A glutamate sat among leucines, a valine and phenylalanines on this target, an ABM domain-containing protein, offering a hydrogen bond in largely oily surroundings. A 90-residue minibinder laid its first helix across that patch, with a strand alongside.

The target sequence: MALKLIAEDFIQPDCIDSVLPLYQELVEKTRTEAGCIAYDLYHDHKQIGHFVFIEEWVDRSALERHVQSEHFQRLVPQIDQYQTQAGRFTHLHGFETLLPNKEDQ

The starting binder: SEEERLRRIDKDVAFMRRVINYLVNYAEEELEEAARRQAAGEDVEVPDEVSLTYHWRGVPFRLTLAKGQVFDEADMQAALASFRRLAEAQ

Predicted structure:
Amino acid sequence: MALKLIAEDFIQPDCIDSVLPLYQELVEKTRTEAGCIAYDLYHDHKQIGHFVFIEEWVDRSALERHVQSEHFQRLVPQIDQYQTQAGRFTHLHGFETLLPNKEDQ
Amino acid sequence: SEEERLRRIDKDVAFMRRVINYLVNYAEEELEEAARRQAAGEDVEVPDEVSLTYHWRGVPFRLTLAKGQVFDEADMQAALASFRRLAEAQ
């Protein structure tokens, strides 16, 4: 089952210019990973420094390989030194998982 | 210096928090799915726990989630404290 998540970063506004090339490389290399369905980065228009990753992965193994990758281990610590607070993660599920089991009629 | 060492460890702990955030929900989902399939009558064993291992600079760090556990901030802080001890021993 495909995995969907939102990862949020909160970057010091003064450091955005420093972080952008790191984000660019992270996105470019992550999109080349086997099992990466989507890896898209957005910025929040109403909160300077608030960046949002929308990610989709084929399975847990793909995501495990992502956090073990050379680019993740090299770039993410460099980005993290500019954070104003801890990032936020939201793992998403299809709303259908909340529907009643048909077999329990 | 010791101050520099402690600052480096603080950065390593922050990095591990991000790694744990990426991985923990899958352990929860894996256990929940196994439980749903078993309840639906499938021949599926629901393990008592799932272990996650991350190799940080060649050093394995292991985190275990029990069946039914909802990983919260207290669990995160405990995991990060465990990782800090590992990093300090290197």

None of these binders was made or assayed, so every structure and outcome here is a computed prediction.

## Variant 1: F15M and V19F

The first variant paired F15M with V19F in the binder's helix and ranked far lower than the start. F15 had rested against target F72, V76 and P77, while V19 grazed target V67 and F72. Afterwards, the binder could not be placed with confidence. Losing one ring or crowding in another might explain that, but the effects were not separated.

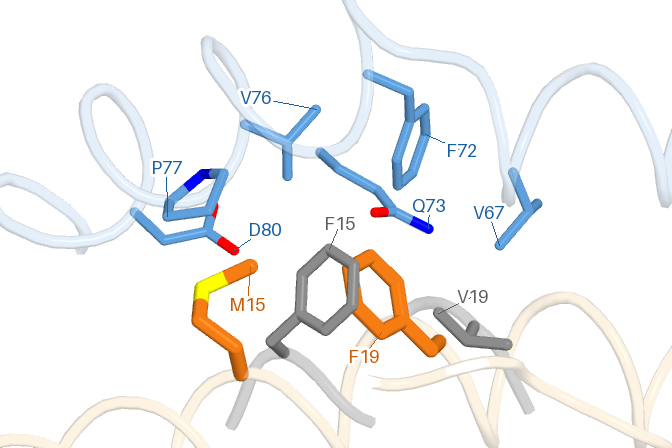
F15M and V19F near target V67, F72, V76 and P77, with old side chains gray, new ones orange and target residues blue. Each close-up shows one of several predicted models, with close polar atoms joined by dashes; the text goes by what most predictions agree on, which may be fewer bonds.

## Variant 2: A40I

A40I, far along the same helix, ranked about level with the start. Alanine had no lasting contact, and isoleucine only brushed target N101, probably burying too little surface to matter.

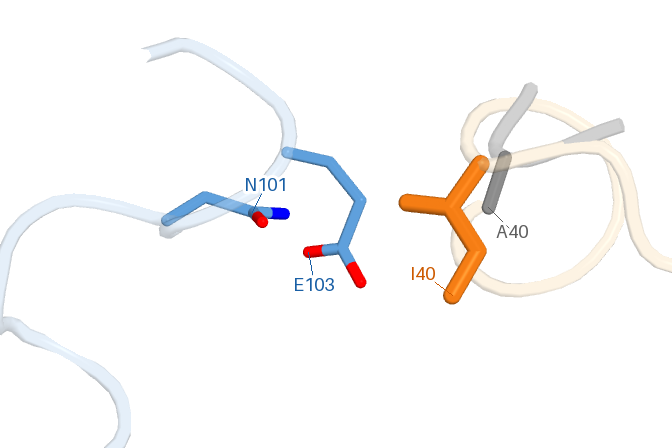
A40I with target N101 and E103.

## Variant 3: Y54T

On the binder's strand, Y54T was predicted to be damaging. Tyrosine had leaned on target V67 and Q68 and hydrogen-bonded to the V67 backbone. Threonine hardly reached either residue. It also has a hydroxyl, but apparently on too short a side chain.

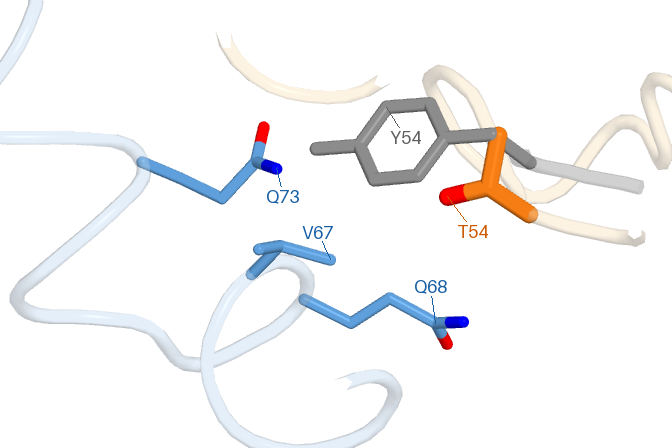
Y54T with target V67, Q68 and Q73.

## Variant 4: F15L and A40L

The calculation disfavored F15L combined with A40L. L15 kept the ring's target neighbors and added Q73, while L40 found no steady partner. Binder Y54 also shifted its hydrogen bond from target V67 to Q73. A branched side chain may have filled the site less well than a flat ring, though F15L was never tried alone.

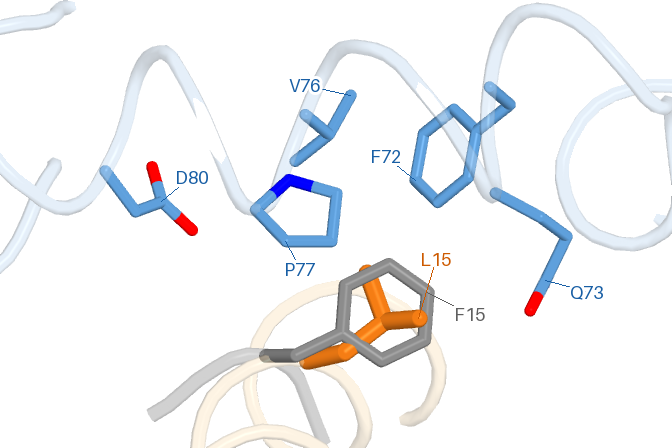
F15L with target F72, Q73, V76 and P77.

## Variant 5: E30D

E30D was predicted to be tolerated, without gain, so the start remained the running best. The shorter acid on the helix kept the salt bridge to target R60 but gave up packing against it, which suggested that this packing contributed little.

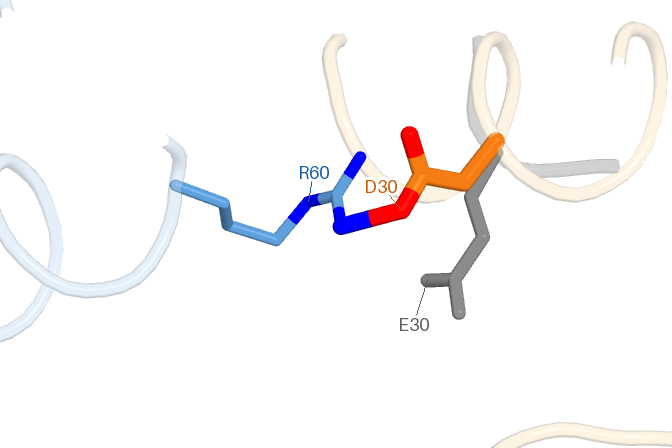
E30D with target R60.

## Variant 6: N25F and E32R

Two helix mutations, N25F and E32R, together ranked higher and were carried forward. N25 had touched and hydrogen-bonded to target H91. Phenylalanine lost that bond but spread across target L3, K4, L5, L63, F89 and H91. R32 reached target H93, where E32 had lacked a stable contact.

Nearby, binder Y26 met target E64, binder E28 hydrogen-bonded to target H91, and binder E29 met target L3. Covering a mostly hydrophobic surface with a ring was a plausible source of the gain, but the result belonged to the pair.

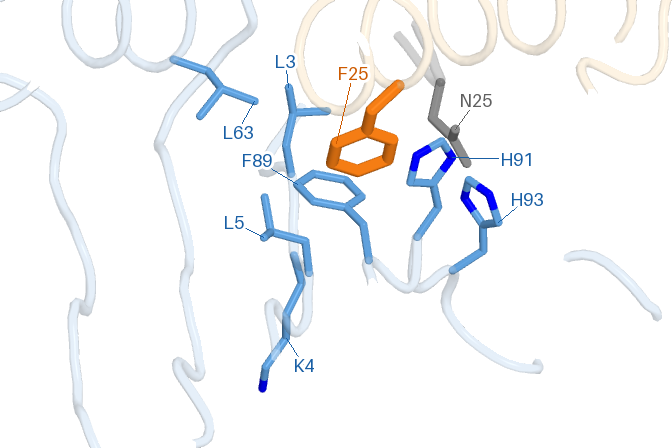
N25F with target L3, L5, L63, F89 and H91.

## Variant 7: R36I

Against this new running best, R36I made no real difference to the ranking. Neither side chain engaged the target steadily from this part of the helix, which probably explained the indifference to charge.

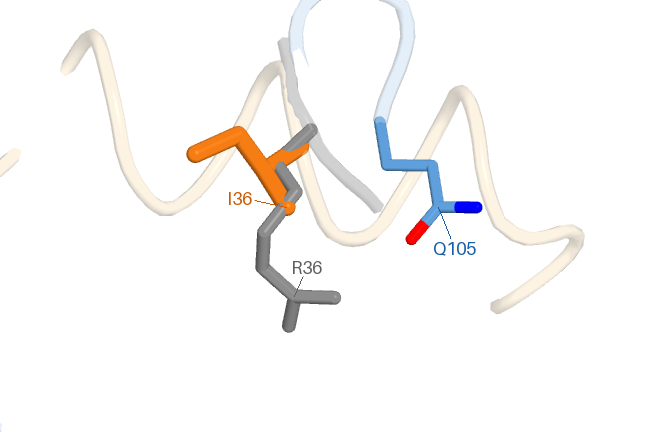
R36I with target Q105.

## Variant 8: F15W and R18K

F15W with R18K ranked lower. Binder F15 had covered target F72, Q73, V76 and P77; tryptophan kept only P77 and added D80. Lysine preserved the arginine's salt bridges to target D9 and D80 and its contact with V76, but lost F72. Both helix positions thus let go of the same aromatic residue, and either mutation could have been responsible.

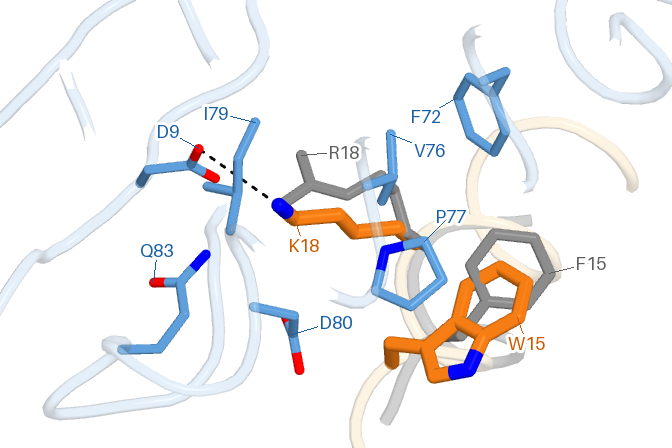
F15W and R18K with target D9, F72, V76, P77 and D80.

## Variant 9: A39Q

The calculation was indifferent to A39Q, late in the helix. Alanine had no regular partner, and the longer, polar glutamine merely skimmed target N101.

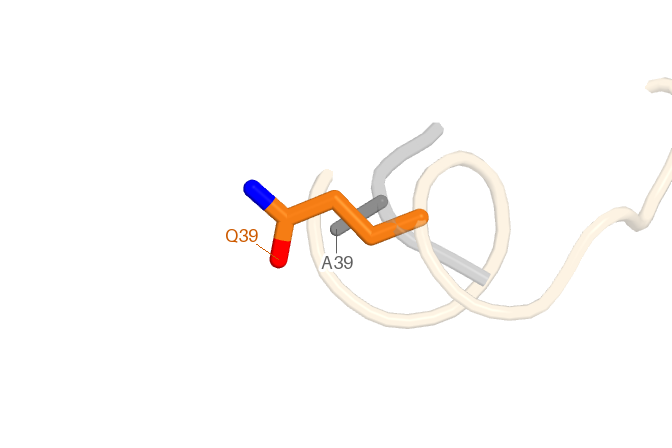
A39Q, with no target residue close enough to draw.

## Variant 10: Y22W

Y22W was predicted to be severely damaging. From the middle of the helix, tyrosine had nestled among target L5, L63, V67, F72 and F89 while hydrogen-bonding to E55, the glutamate in that oily patch. With tryptophan, no reliable binding arrangement emerged. The likely reading was that the pocket suited a single ring tipped with a hydroxyl and could not accommodate the broader indole.

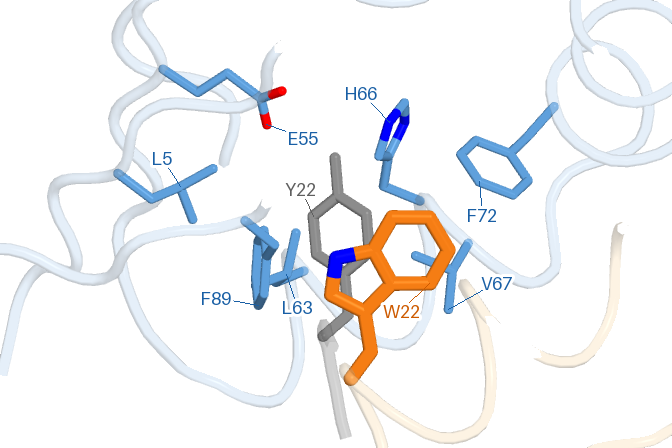
Y22W with target L5, E55, L63, V67, F72 and F89.

## Variant 11: Y54F

Back on the strand, Y54F was disfavored by the calculation. In the running best, tyrosine hydrogen-bonded to both the target's V67 backbone and its Q73. Phenylalanine lay against target V67, Q68 and Q73 but made neither bond. Because only the hydroxyl had been removed, this pointed fairly directly to the value of those bonds.

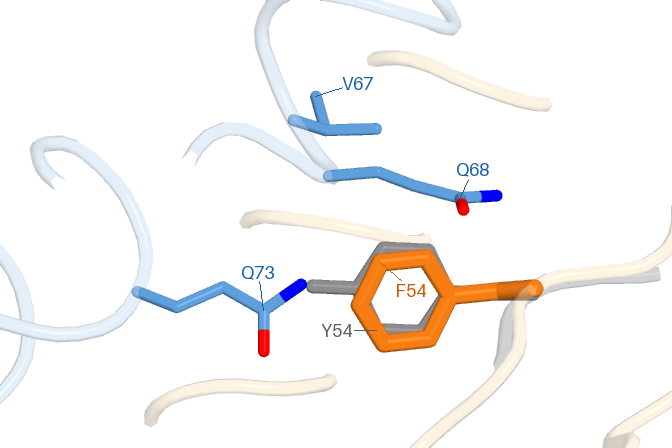
Y54F with target V67, Q68 and Q73.

## Variant 12: R32A

R32A ranked alongside the running best, and arginine stayed. Alanine lost contact with target H93, and binder Y54 lost its bond to target Q73, so neither seemed essential. By inference, the earlier paired gain owed more to F25 than to the arginine, although removing E32 might also have helped.

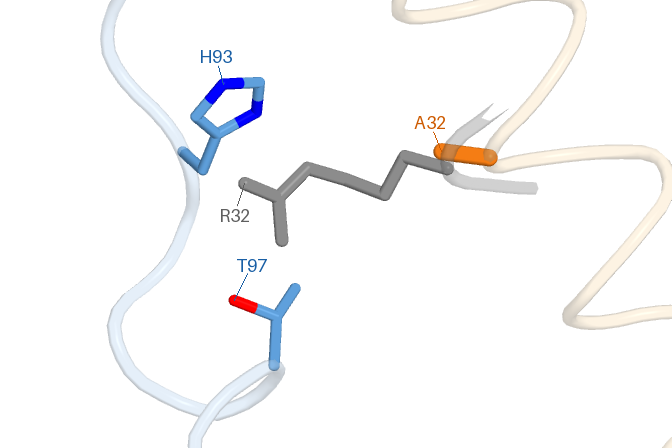
R32A with target H93 and T97.

## Variant 13: W56Y

The strand mutation W56Y was predicted to be advantageous and joined the running best. Tryptophan had made no consistent contact, whereas tyrosine settled against target Q73 and P77. The backbone of binder H55 gained a hydrogen bond to target Q73, while binder F15 and F25 released target Q73 and K4, respectively. Perhaps the smaller ring let the strand sit closer to the target's helix.

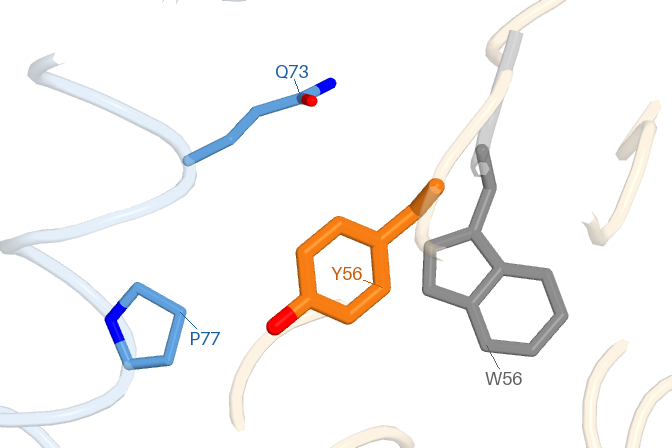
W56Y with target Q73 and P77.

## Variant 14: R36V

With R36V, the ranking barely moved. Arginine had grazed target M1, and valine had no steady contact. As with isoleucine earlier, little seemed to depend on this helix position.

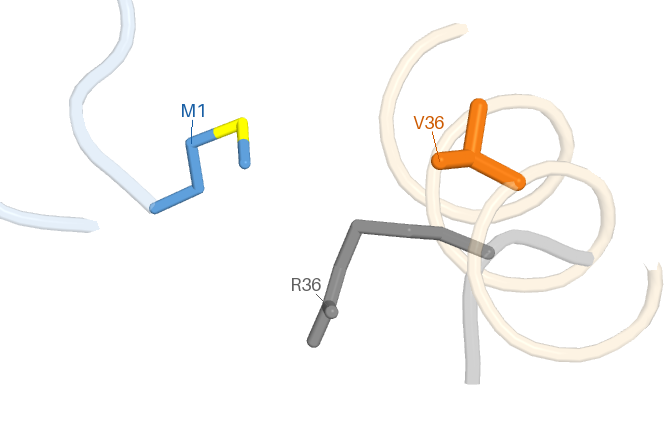
R36V with target M1.

## Variant 15: E30F and V44D

E30F in the helix and V44D in a loop were predicted to be tolerated together, but were not kept. Phenylalanine still lay against target R60, without the salt bridge, and binder position 44 had no lasting contact either way. Binder F25 regained target K4, while binder R32 lost a hydrogen bond to target H93. The salt bridge appeared dispensable, unless other changes compensated.

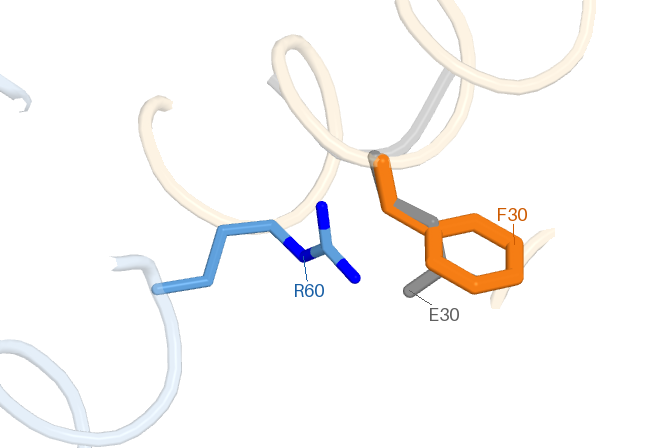
E30F with target R60.

## Variant 16: Y26L

Y26L ranked far higher and became the running best. Leucine touched the same target residues as tyrosine, R60, L63 and E64, so its own contacts did not explain the jump. Elsewhere, binder K11 reached target Q81, binder E29 met target R60, and binder E33 formed a salt bridge with that arginine. The more compact side chain may have let the whole helix seat better.

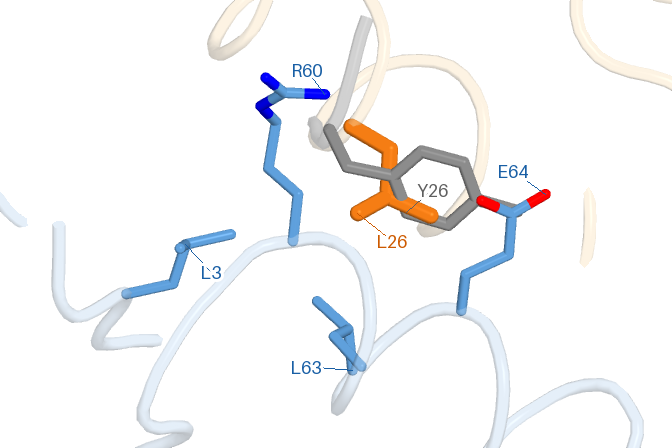
Y26L with target L3, R60, L63 and E64.

## What the predictions favored

The best design overall carried N25F, Y26L, E32R and W56Y. It ranked far higher than the start, with a confidently predicted interface.

Its sequence: SEEERLRRIDKDVAFMRRVINYLVFLAEEELREAARRQAAGEDVEVPDEVSLTYHYRGVPFRLTLAKGQVFDEADMQAALASFRRLAEAQ

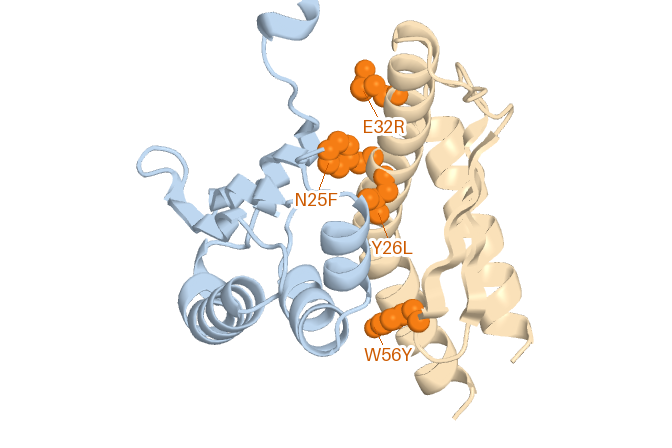
The final complex, with the target pale blue, the binder pale orange and side chains that differ from the start as orange spheres.

Along the binder's helix, the predictions favored tyrosine at 22, matching both target E55 and its hydrophobic surroundings, and leucine over tyrosine at 26. On the evidence of paired mutations, they also favored phenylalanine at 15, against target F72, V76 and P77, and at 25, across target L3, L5 and F89. Binder R18 supplied a positive charge for target D9 and D80, though it was never varied alone. On the strand, they favored tyrosine at 54 for its reach and hydroxyl, and at 56 for its apparent fit against target Q73 and P77.

Binder positions 30, 36, 39, 40 and 44 accepted the mutations tried without gain, as did 32 when trimmed to alanine. The choices to avoid, by these predictions, were tryptophan at 22 or 56, threonine or phenylalanine at 54 and, more tentatively, replacing F15 or adding bulk at 19.